# Antibody Fv substitutions against a winged helix-turn-helix protein

The target was a winged helix-turn-helix domain-containing protein from Chloroflexota.

Target sequence: MTTTQTLSRAELLKQLRTTHAESVKRAQELLKEQKKMQQELCAVFREKARTVPEAAESTGIPANKVLWFVAAMKKYGVVVEAGMCGDYPLYKKAEEEA

Starting heavy (HC) and light (LC) chains, each numbered sequentially: VH: DVQLQESGPSLVKPSQTLSLTCSVTGDSITSGRWSWIRKFPGNRLEYMGYVDQGGSTNYNPSLKSRISITRDTSKNQYYLDLNSVTTEDTATYYCANDSFAYWGQGTLVTVSA VL: DIVLTQSPATLSVTPGNSVSLSCRASQSVGRLLHWYQQKSHESPRLLIKFATERLSGIPSRFSGSGSGTDFTLSINSVETEDFGMYFCQQELSDPFTFGGGTKLEIK

Predicted starting complex, target first:
């Protein structure tokens, strides 16, 4: 049966475009937040070798998020392991090519 | 210990280029970022820019058309060139290492006719 | 540019008393905020990195706190060698910027 809400084709297409624009804006905001967190982590790892908990304390970023970023940054060579502090690996910003 | 030392002329005429050298001992300029900072009369500090370990630069946008930071890794020195200076560029110029834990002693550069 | 506003501009204190110096950022800098001391005719001396991390050799009477936009440098039991200028600096967004400074002077 027909619904009580009927939109013209033009009205429906406009509604769909508005929803897409909102989704794009949200995705851009999330990317900006991730970039900021990566910048913060790069700064603390550039300063000296740190464990994930130490980097979390220094940046205020939750340790579980720090762990995700470090795993990605290690995979792409942005950080390297720099020894151990007890049972925790130390990470440091990788030296870029001279 | 890391030591940084600024050198260059203390007097520069308007419209000329201000050129300074930072000589570094105790660390290699191919490791980390190496910065220039200046302090104006009245205690205002301005970050001017850096050269990184790969030789790439990052400049304060307010200076981007006039500033150049270069280096000579064989001498372990890096340089500041500031073009087209005015009396408003009179300041004490500092070089500093990546962590900002080590600064040069500063050199006063006066821009005057 | 991120503006760092330091207050007060001048703080007069009797040695032995404690003080707090404020730095406020025009937008969040996370914890990438550093504190410097500069005495007359000297280069800036880094005291605190990343809002709270005291550098080696800095007396324990110095401490930093805050994140985001509001930061505080605290000096517990000020000593005569502590008088001078104090600057905050952010390292999150290019260009890096400094606050206008707080002068700590003897009362």
């Amino acid at each position: 049966m027909t619904t009580t809400q009927t939109l013209s084709r033009a009205e429906l297409l406009k509604q769909l475009r508005t929803t897409h624009a909102e989704s794009v804006k949200r995705a851009q905001e999330l990317l900006k937040e991730q970039k900021k967190m990566q910048q913060e982590l790069c700064a603390v790892f550039r300063e000296k070798a740190r464990t994930v908990p130490e980097a979390a304390e220094s940046t205020g970023i939750p340790a579980n998020k720090v762990l995700w970023f470090v795993a990605a940054m290690k995979k792409y060579g942005v950080v390297v392991e720099a020894g151990m502090c007890g049972d925790y690996p130390l990470y440091k910003k990788a030296e870029e090519e001279a | 210990d890391v030591q940084l030392q600024e050198s260059g002329p203390s007097l520069v005429k308007p419209s000329q280029t201000l050129s300074l050298t930072c000589s570094v001992t105790g660390d290699s300029i191919t490791s980390g970022r190496w910065s220039w900072i200046r302090k104006f009369p009245g205690n205002r500090l301005e970050y001017m820019g850096y050269v990184d370990q790969g030789g790439s630069t990052n400049y304060n946008p307010s200076l981007k058309s006039r500033i150049s930071i270069t280096r000579d890794t064989s001498k372990n020195q890096y340089y500041l060139d500031l073009n087209s200076v005015t009396t408003e560029d009179t300041a004490t110029y500092y070089c500093a290492n990546d962590s900002f834990a080590y600064w040069g002693q500063g050199t006063l550069v006066t821009v005057s006719a | 540019d991120i503006v760092l506003t330091q207050s007060p501009a001048t703080l007069s204190v009797t040695p032995g008393n404690s003080v707090s110096l404020s730095c406020r950022a025009s937008q969040s800098v996370g914890r990438l905020l550093h504190w410097y001391q500069q005495k007359s005719h000297e280069s800036p001396r880094l005291l605190i990195k990343f809002a709270t991390e005291r550098l080696s050799g800095i007396p324990s009477r110095f401490s930093g706190s805050g994140s985001g936009t509001d930061f505080t440098l605290s000096i517990n039991s000020v000593e005569t060698e502590d008088f001078g200028m104090y600057f905050c600096q952010q390292e999150l967004s290019d260009p890096f910027t400094f606050g206008g400074g707080t002068k700590l002077e003897i009362k």

All structures and binding changes described here were computed predictions, not observations.

## Light-chain loops and the target helices

Trial 1 put glutamine in place of LC Glu53, which formed a salt bridge with target Arg50 and hydrogen-bonded to Ser58, near the like-charged Glu47. Predicted binding was weaker, so the starting design remained the reference, the best design so far. The variant could not be placed confidently; attraction to Arg50 probably outweighed repulsion from Glu47.

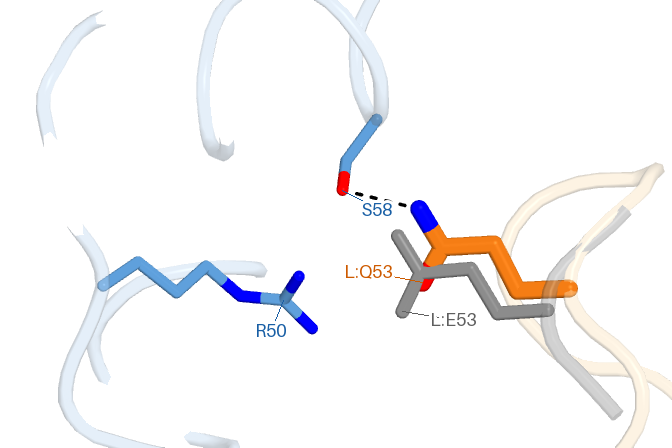
Glutamine (orange) in place of LC Glu53 (gray), with target Arg50 and Ser58 (blue). Dashes in these pictures mark polar contacts in a single prediction; the text goes by what most predictions agree on, which may be fewer bonds.

Trial 2 tried leucine in place of LC Gly30, which grazed target Glu40. It came out behind in the prediction, with no reliable placement. The loop may have needed glycine's small size or backbone flexibility.

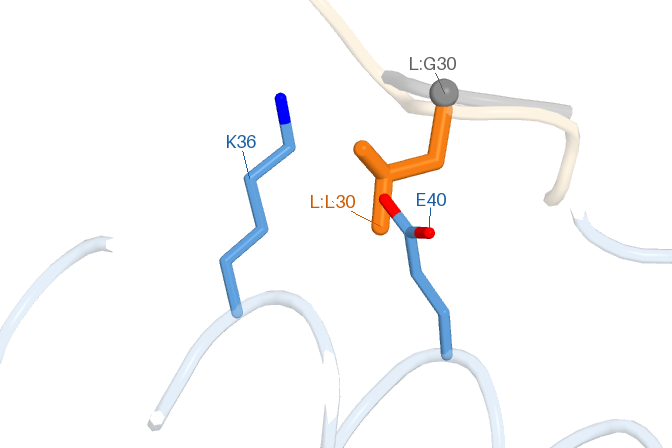
Leucine in place of LC Gly30, overlaid near target Lys36 and Glu40.

Trial 3 put histidines in place of LC Arg31 and Leu32. The arginine hydrogen-bonded to the target's Glu57 backbone and lay against Thr59 and Gly60; the leucine touched target Glu40 and Ala43. Predicted binding was reduced and the pose uncertain. Arginine's reach, leucine's nonpolar packing or both may have mattered.

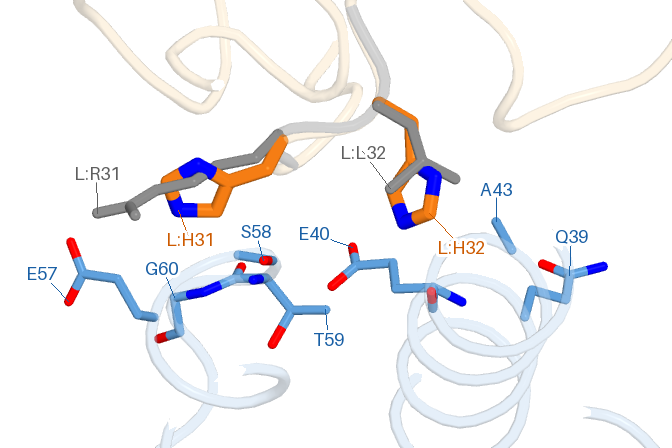
Histidines in place of LC Arg31 and Leu32, overlaid near target Glu40, Ala43 and Glu57.

Trial 4 put glutamines in place of LC Gly30, beside target Glu40, and LC Glu53, the partner of target Arg50 and Ser58. Predicted binding was weaker, without a dependable pose. The Glu53 substitution had already hurt alone, leaving the other's share unclear.

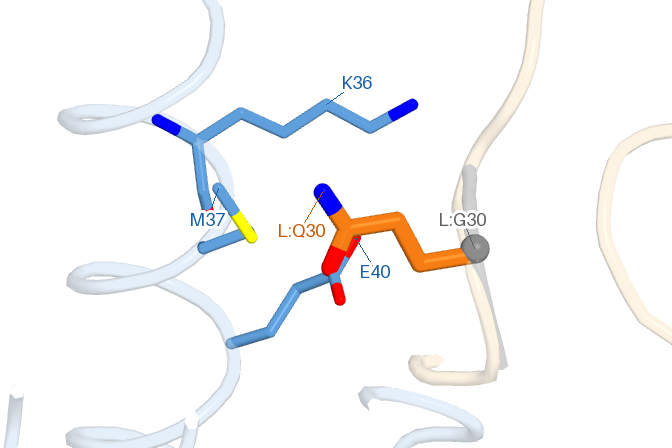
Glutamine in place of LC Gly30, overlaid near target Lys36, Met37 and Glu40.

## Heavy-chain loops and the target's C-terminal tail

Trial 5 put asparagine in place of HC Asp52, whose negative charge sat near target Glu96. Predicted binding was stronger, and this became the reference. The asparagine touched and hydrogen-bonded to Glu96, while HC Gln53 gained contact with target Glu95 and a hydrogen bond to the Glu96 backbone. A neutral amide probably relieved repulsion from the acidic tail.

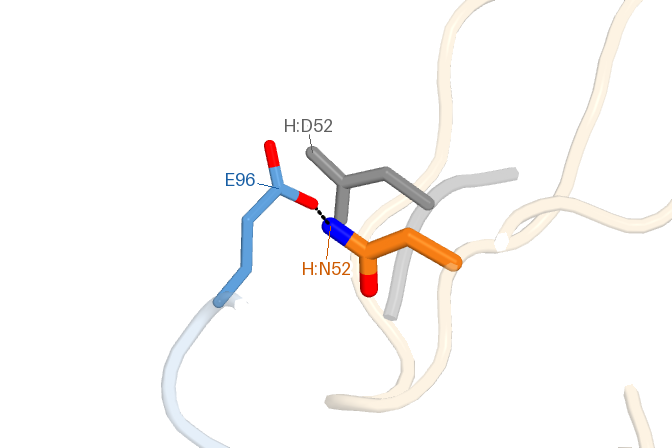
Asparagine in place of HC Asp52, with target Glu96.

Trial 6 tried serine in place of HC Gln53, which rested against target Glu95 and Glu96 and hydrogen-bonded to the latter's backbone. It came out ahead in the prediction and was kept. Serine retained that bond and added hydrogen bonds to both glutamates. The HC Gly32 backbone also bonded to Glu95, although HC Asn52 lost its bond to Glu96. A short polar side chain apparently let the tail settle closer.

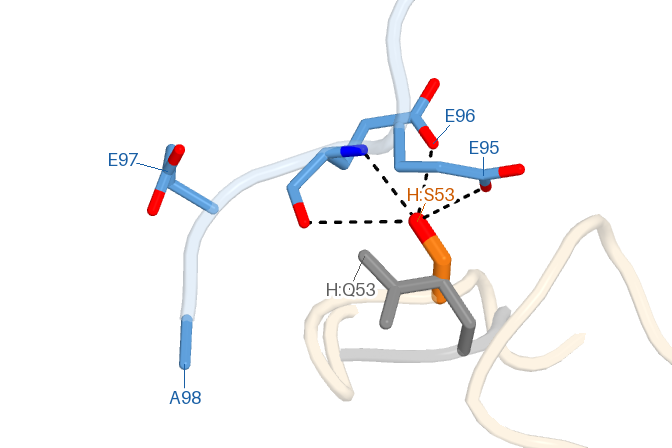
Serine in place of HC Gln53, with target Glu95 through Ala98.

Trial 7 put methionine in place of HC Ser53, the hydrogen-bond partner of target Glu95 and Glu96. Predicted binding was much weaker, and no trustworthy pose emerged. The longer, nonpolar side chain could not replace serine's hydroxyl and probably crowded the tail.

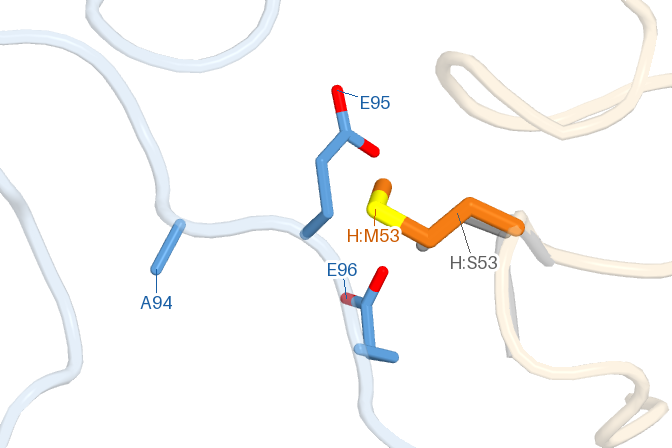
Methionine in place of HC Ser53, overlaid near target Ala94 through Glu96.

Trial 8 combined glycine in place of HC Ser56, which had no consistent target contact, with glutamate in place of HC Asp98, which touched target Arg46. Predicted binding improved, and both were carried forward. The glycine brushed target Ala98; the glutamate still touched Arg46. Salt bridges appeared from HC Arg33 to target Glu96 and from LC Glu91 to target Arg46. HC Asn52 hydrogen-bonded to the target's Glu97 backbone, while HC Ser53 lost its bond to the Glu96 side chain. The benefit seemed indirect, and this trial could not apportion it.

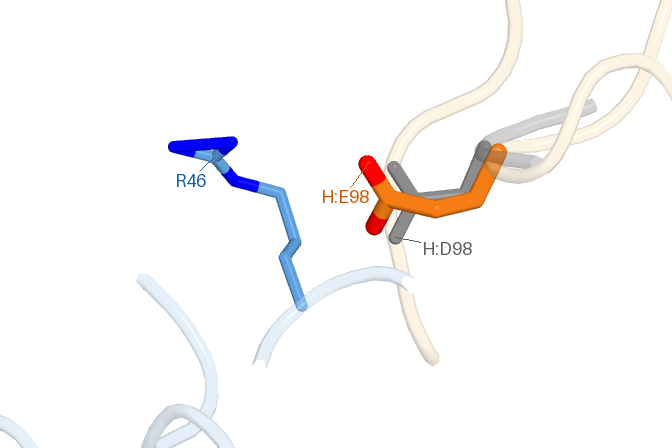
Glutamate in place of HC Asp98, with target Arg46.

Trial 9 put isoleucines in place of HC Ser31 and Ser53. Both serines hydrogen-bonded to target Glu95, the second also to the Glu96 backbone. The variant came out far behind in the prediction, its placement unresolved. Branched hydrocarbons probably suited the charged tail poorly, though neither substitution was tested alone.

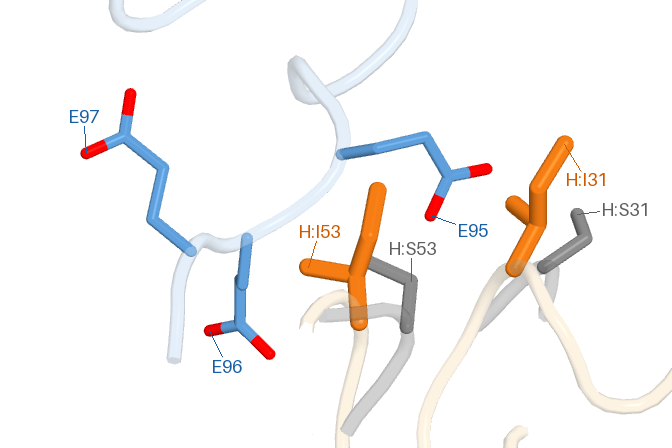
Isoleucines in place of HC Ser31 and Ser53, overlaid near target Glu95 through Glu97.

Trial 10 tried lysine in place of HC Gly56, which brushed target Ala98. Predicted binding was reduced. Lysine lay against Ala98, and HC Asn52 traded its hydrogen bond to the target's Glu97 backbone for one to Glu96. Despite a complementary charge, the added bulk may have displaced the tail.

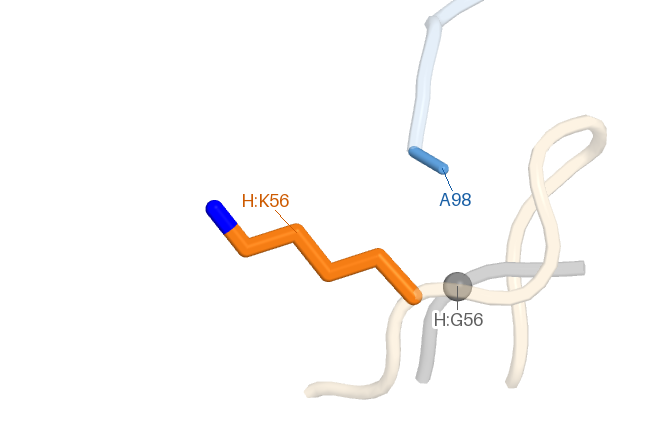
Lysine in place of HC Gly56, with target Ala98.

Trial 11 paired arginine in place of HC Gly32, whose backbone hydrogen-bonded to target Glu95, with tryptophan in place of HC Gly56, beside target Ala98. Predicted binding was far weaker, with no convincing pose. Either large side chain could have obstructed the tail.

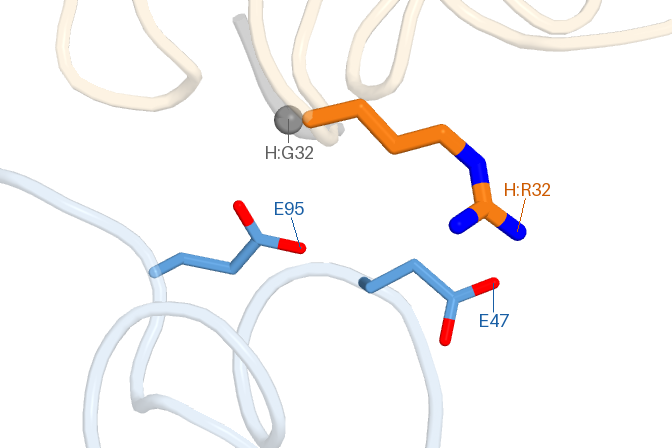
Arginine in place of HC Gly32, overlaid near target Glu47 and Glu95.

Trial 12 put tyrosine in place of HC Ser53, which hydrogen-bonded to target Glu95 and the Glu96 backbone. Predicted binding was sharply reduced and the contacts uncertain. A hydroxyl was apparently not enough when carried on a bulky ring.

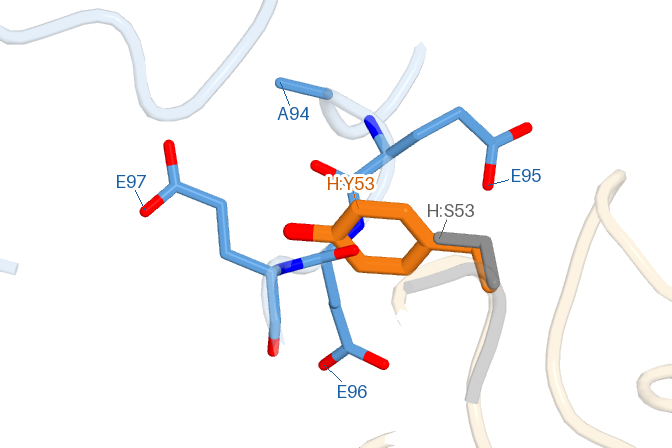
Tyrosine in place of HC Ser53, overlaid near target Ala94 through Glu97.

Trial 13 restored aspartates in place of HC Asn52 and Glu98. The asparagine touched target Glu96 and hydrogen-bonded to the Glu97 backbone; the glutamate touched target Arg46. The pair came out behind in the prediction. Both aspartates kept the packing, but the HC Arg33 and LC Glu91 salt bridges vanished, as did a backbone hydrogen bond between HC Gly54 and target Glu96. Renewed repulsion between HC Asp52 and Glu96 was a likely cause.

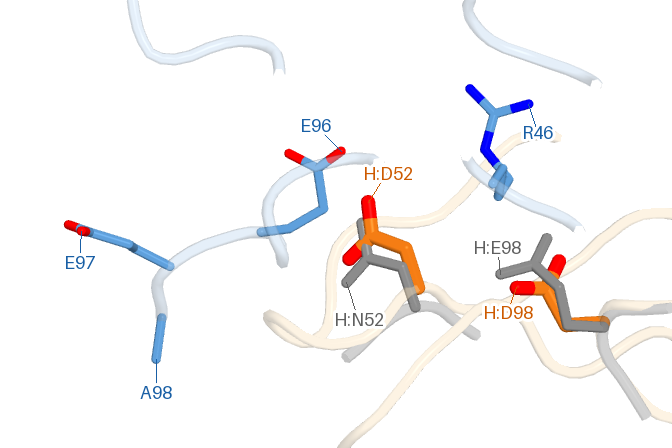
Aspartates in place of HC Asn52 and Glu98, with target Arg46 and Glu96.

## Light-chain contacts and their surroundings

Trial 14 put arginine in place of LC Thr52 and alanine in place of LC Leu55; neither original residue consistently touched the target. Predicted binding was stronger, and both substitutions entered the reference. The new residues made no lasting contact either, so the contacts did not explain the gain.

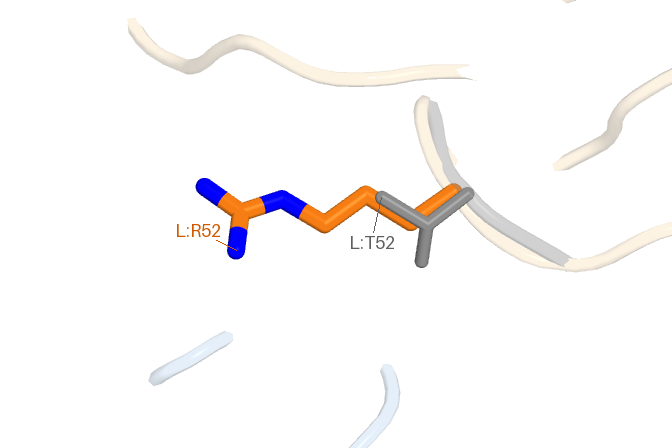
Arginine in place of LC Thr52, with no target residue near enough to draw.

Trial 15 combined lysine in place of LC Gly30, beside target Glu40, with tyrosine in place of LC Phe50, which rested on target Ala43, Val44 and Glu47. Predicted binding was greatly reduced, and the pose was unreliable. Lysine may have disturbed its loop, or tyrosine's hydroxyl may have suited the partly nonpolar patch poorly.

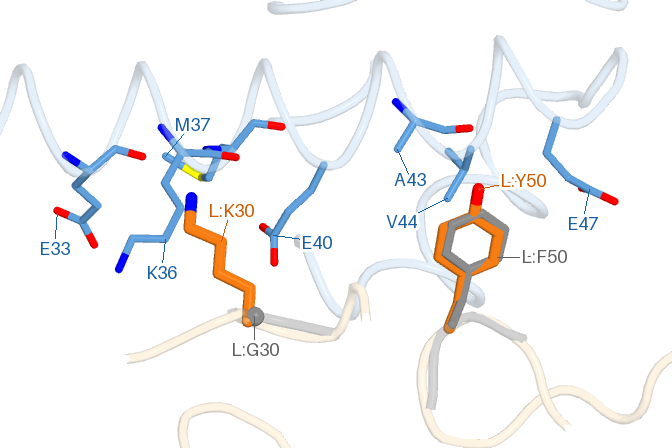
Lysine and tyrosine in place of LC Gly30 and Phe50, overlaid near target Glu40, Ala43 and Val44.

## Loops facing target Arg46, Ala98 and Glu40

Trial 16 tried aspartate alone in place of HC Glu98, which touched target Arg46. Predicted binding was essentially unchanged, and the reference kept glutamate. Aspartate made the same contact. In hindsight, this pointed to HC Gly56 for the gain in trial 8 and HC Asp52 for the loss in trial 13.

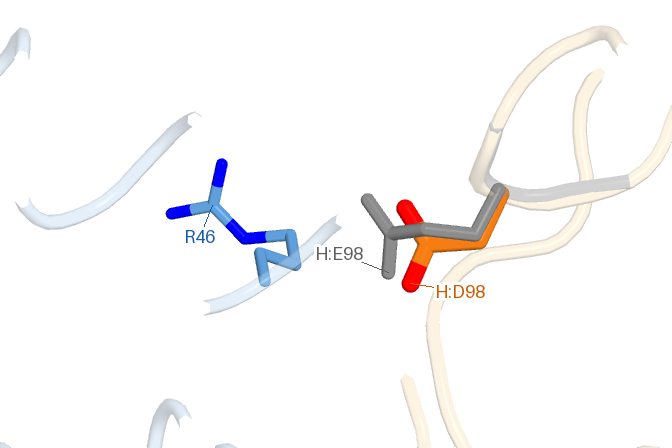
Aspartate in place of HC Glu98, with target Arg46.

Trial 17 put leucine in place of HC Gly56, which skimmed target Ala98. Predicted binding was weaker. Leucine lay against Ala98, and HC Asn52 again switched from the target's Glu97 backbone to Glu96. The resemblance to lysine implicated size rather than charge.

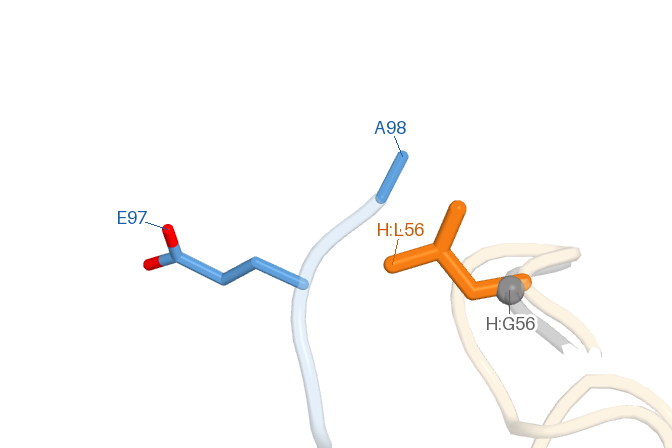
Leucine in place of HC Gly56, with target Glu97 and Ala98.

Trial 18 put aspartate in place of LC Gly30, which grazed target Glu40. It came out far behind in the prediction, without a settled pose. Repulsion from Glu40 probably compounded the cost of losing glycine.

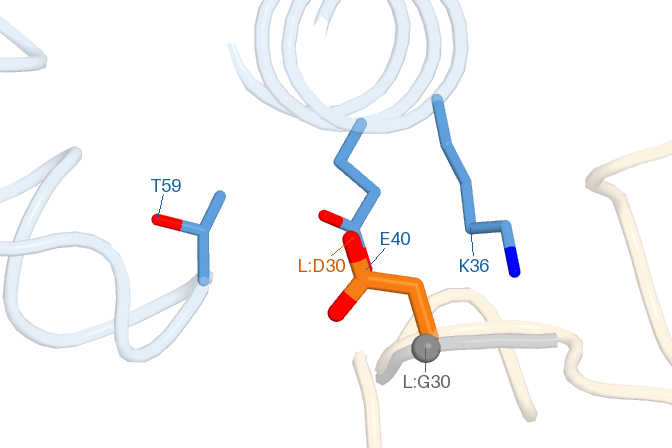
Aspartate in place of LC Gly30, overlaid near target Lys36, Glu40 and Thr59.

## The whole interface

The best design was the reference from trial 14, carrying HC Asn52, Ser53, Gly56 and Glu98 with LC Arg52 and Ala55. Its interface was confidently modelled, and its predicted binding was far stronger than the starting design's.

Final sequences: VH: DVQLQESGPSLVKPSQTLSLTCSVTGDSITSGRWSWIRKFPGNRLEYMGYVNSGGGTNYNPSLKSRISITRDTSKNQYYLDLNSVTTEDTATYYCANESFAYWGQGTLVTVSA VL: DIVLTQSPATLSVTPGNSVSLSCRASQSVGRLLHWYQQKSHESPRLLIKFARERASGIPSRFSGSGSGTDFTLSINSVETEDFGMYFCQQELSDPFTFGGGTKLEIK

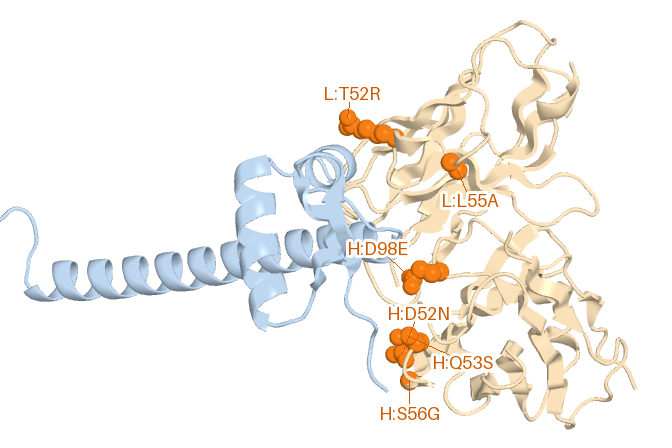
The final complex, with the target pale blue, the binder pale orange and substituted side chains as orange spheres.

Against the target's acidic Glu95 to Glu97 tail, the predictions favored compact, neutral hydrogen-bonding residues, notably HC Asn52 and Ser53, with glycine leaving room at HC position 56. HC Ser31, Gly32 and Gly54 supplied further hydrogen bonds, and HC Arg33 a salt bridge. Either acidic residue served at HC position 98.

Around the target helices, the favored design kept nonpolar LC Leu32 and Phe50 against target Ala43, and the long LC Arg31 reaching the target's Glu57 backbone. LC Lys49, Glu53 and Glu91 paired with the opposite charges of target Glu47, Arg50 and Arg46, respectively.

The predictions disfavored negative charge at HC position 52 or LC position 30, neutralizing LC Glu53, and adding bulk at HC positions 53 and 56 or LC position 30.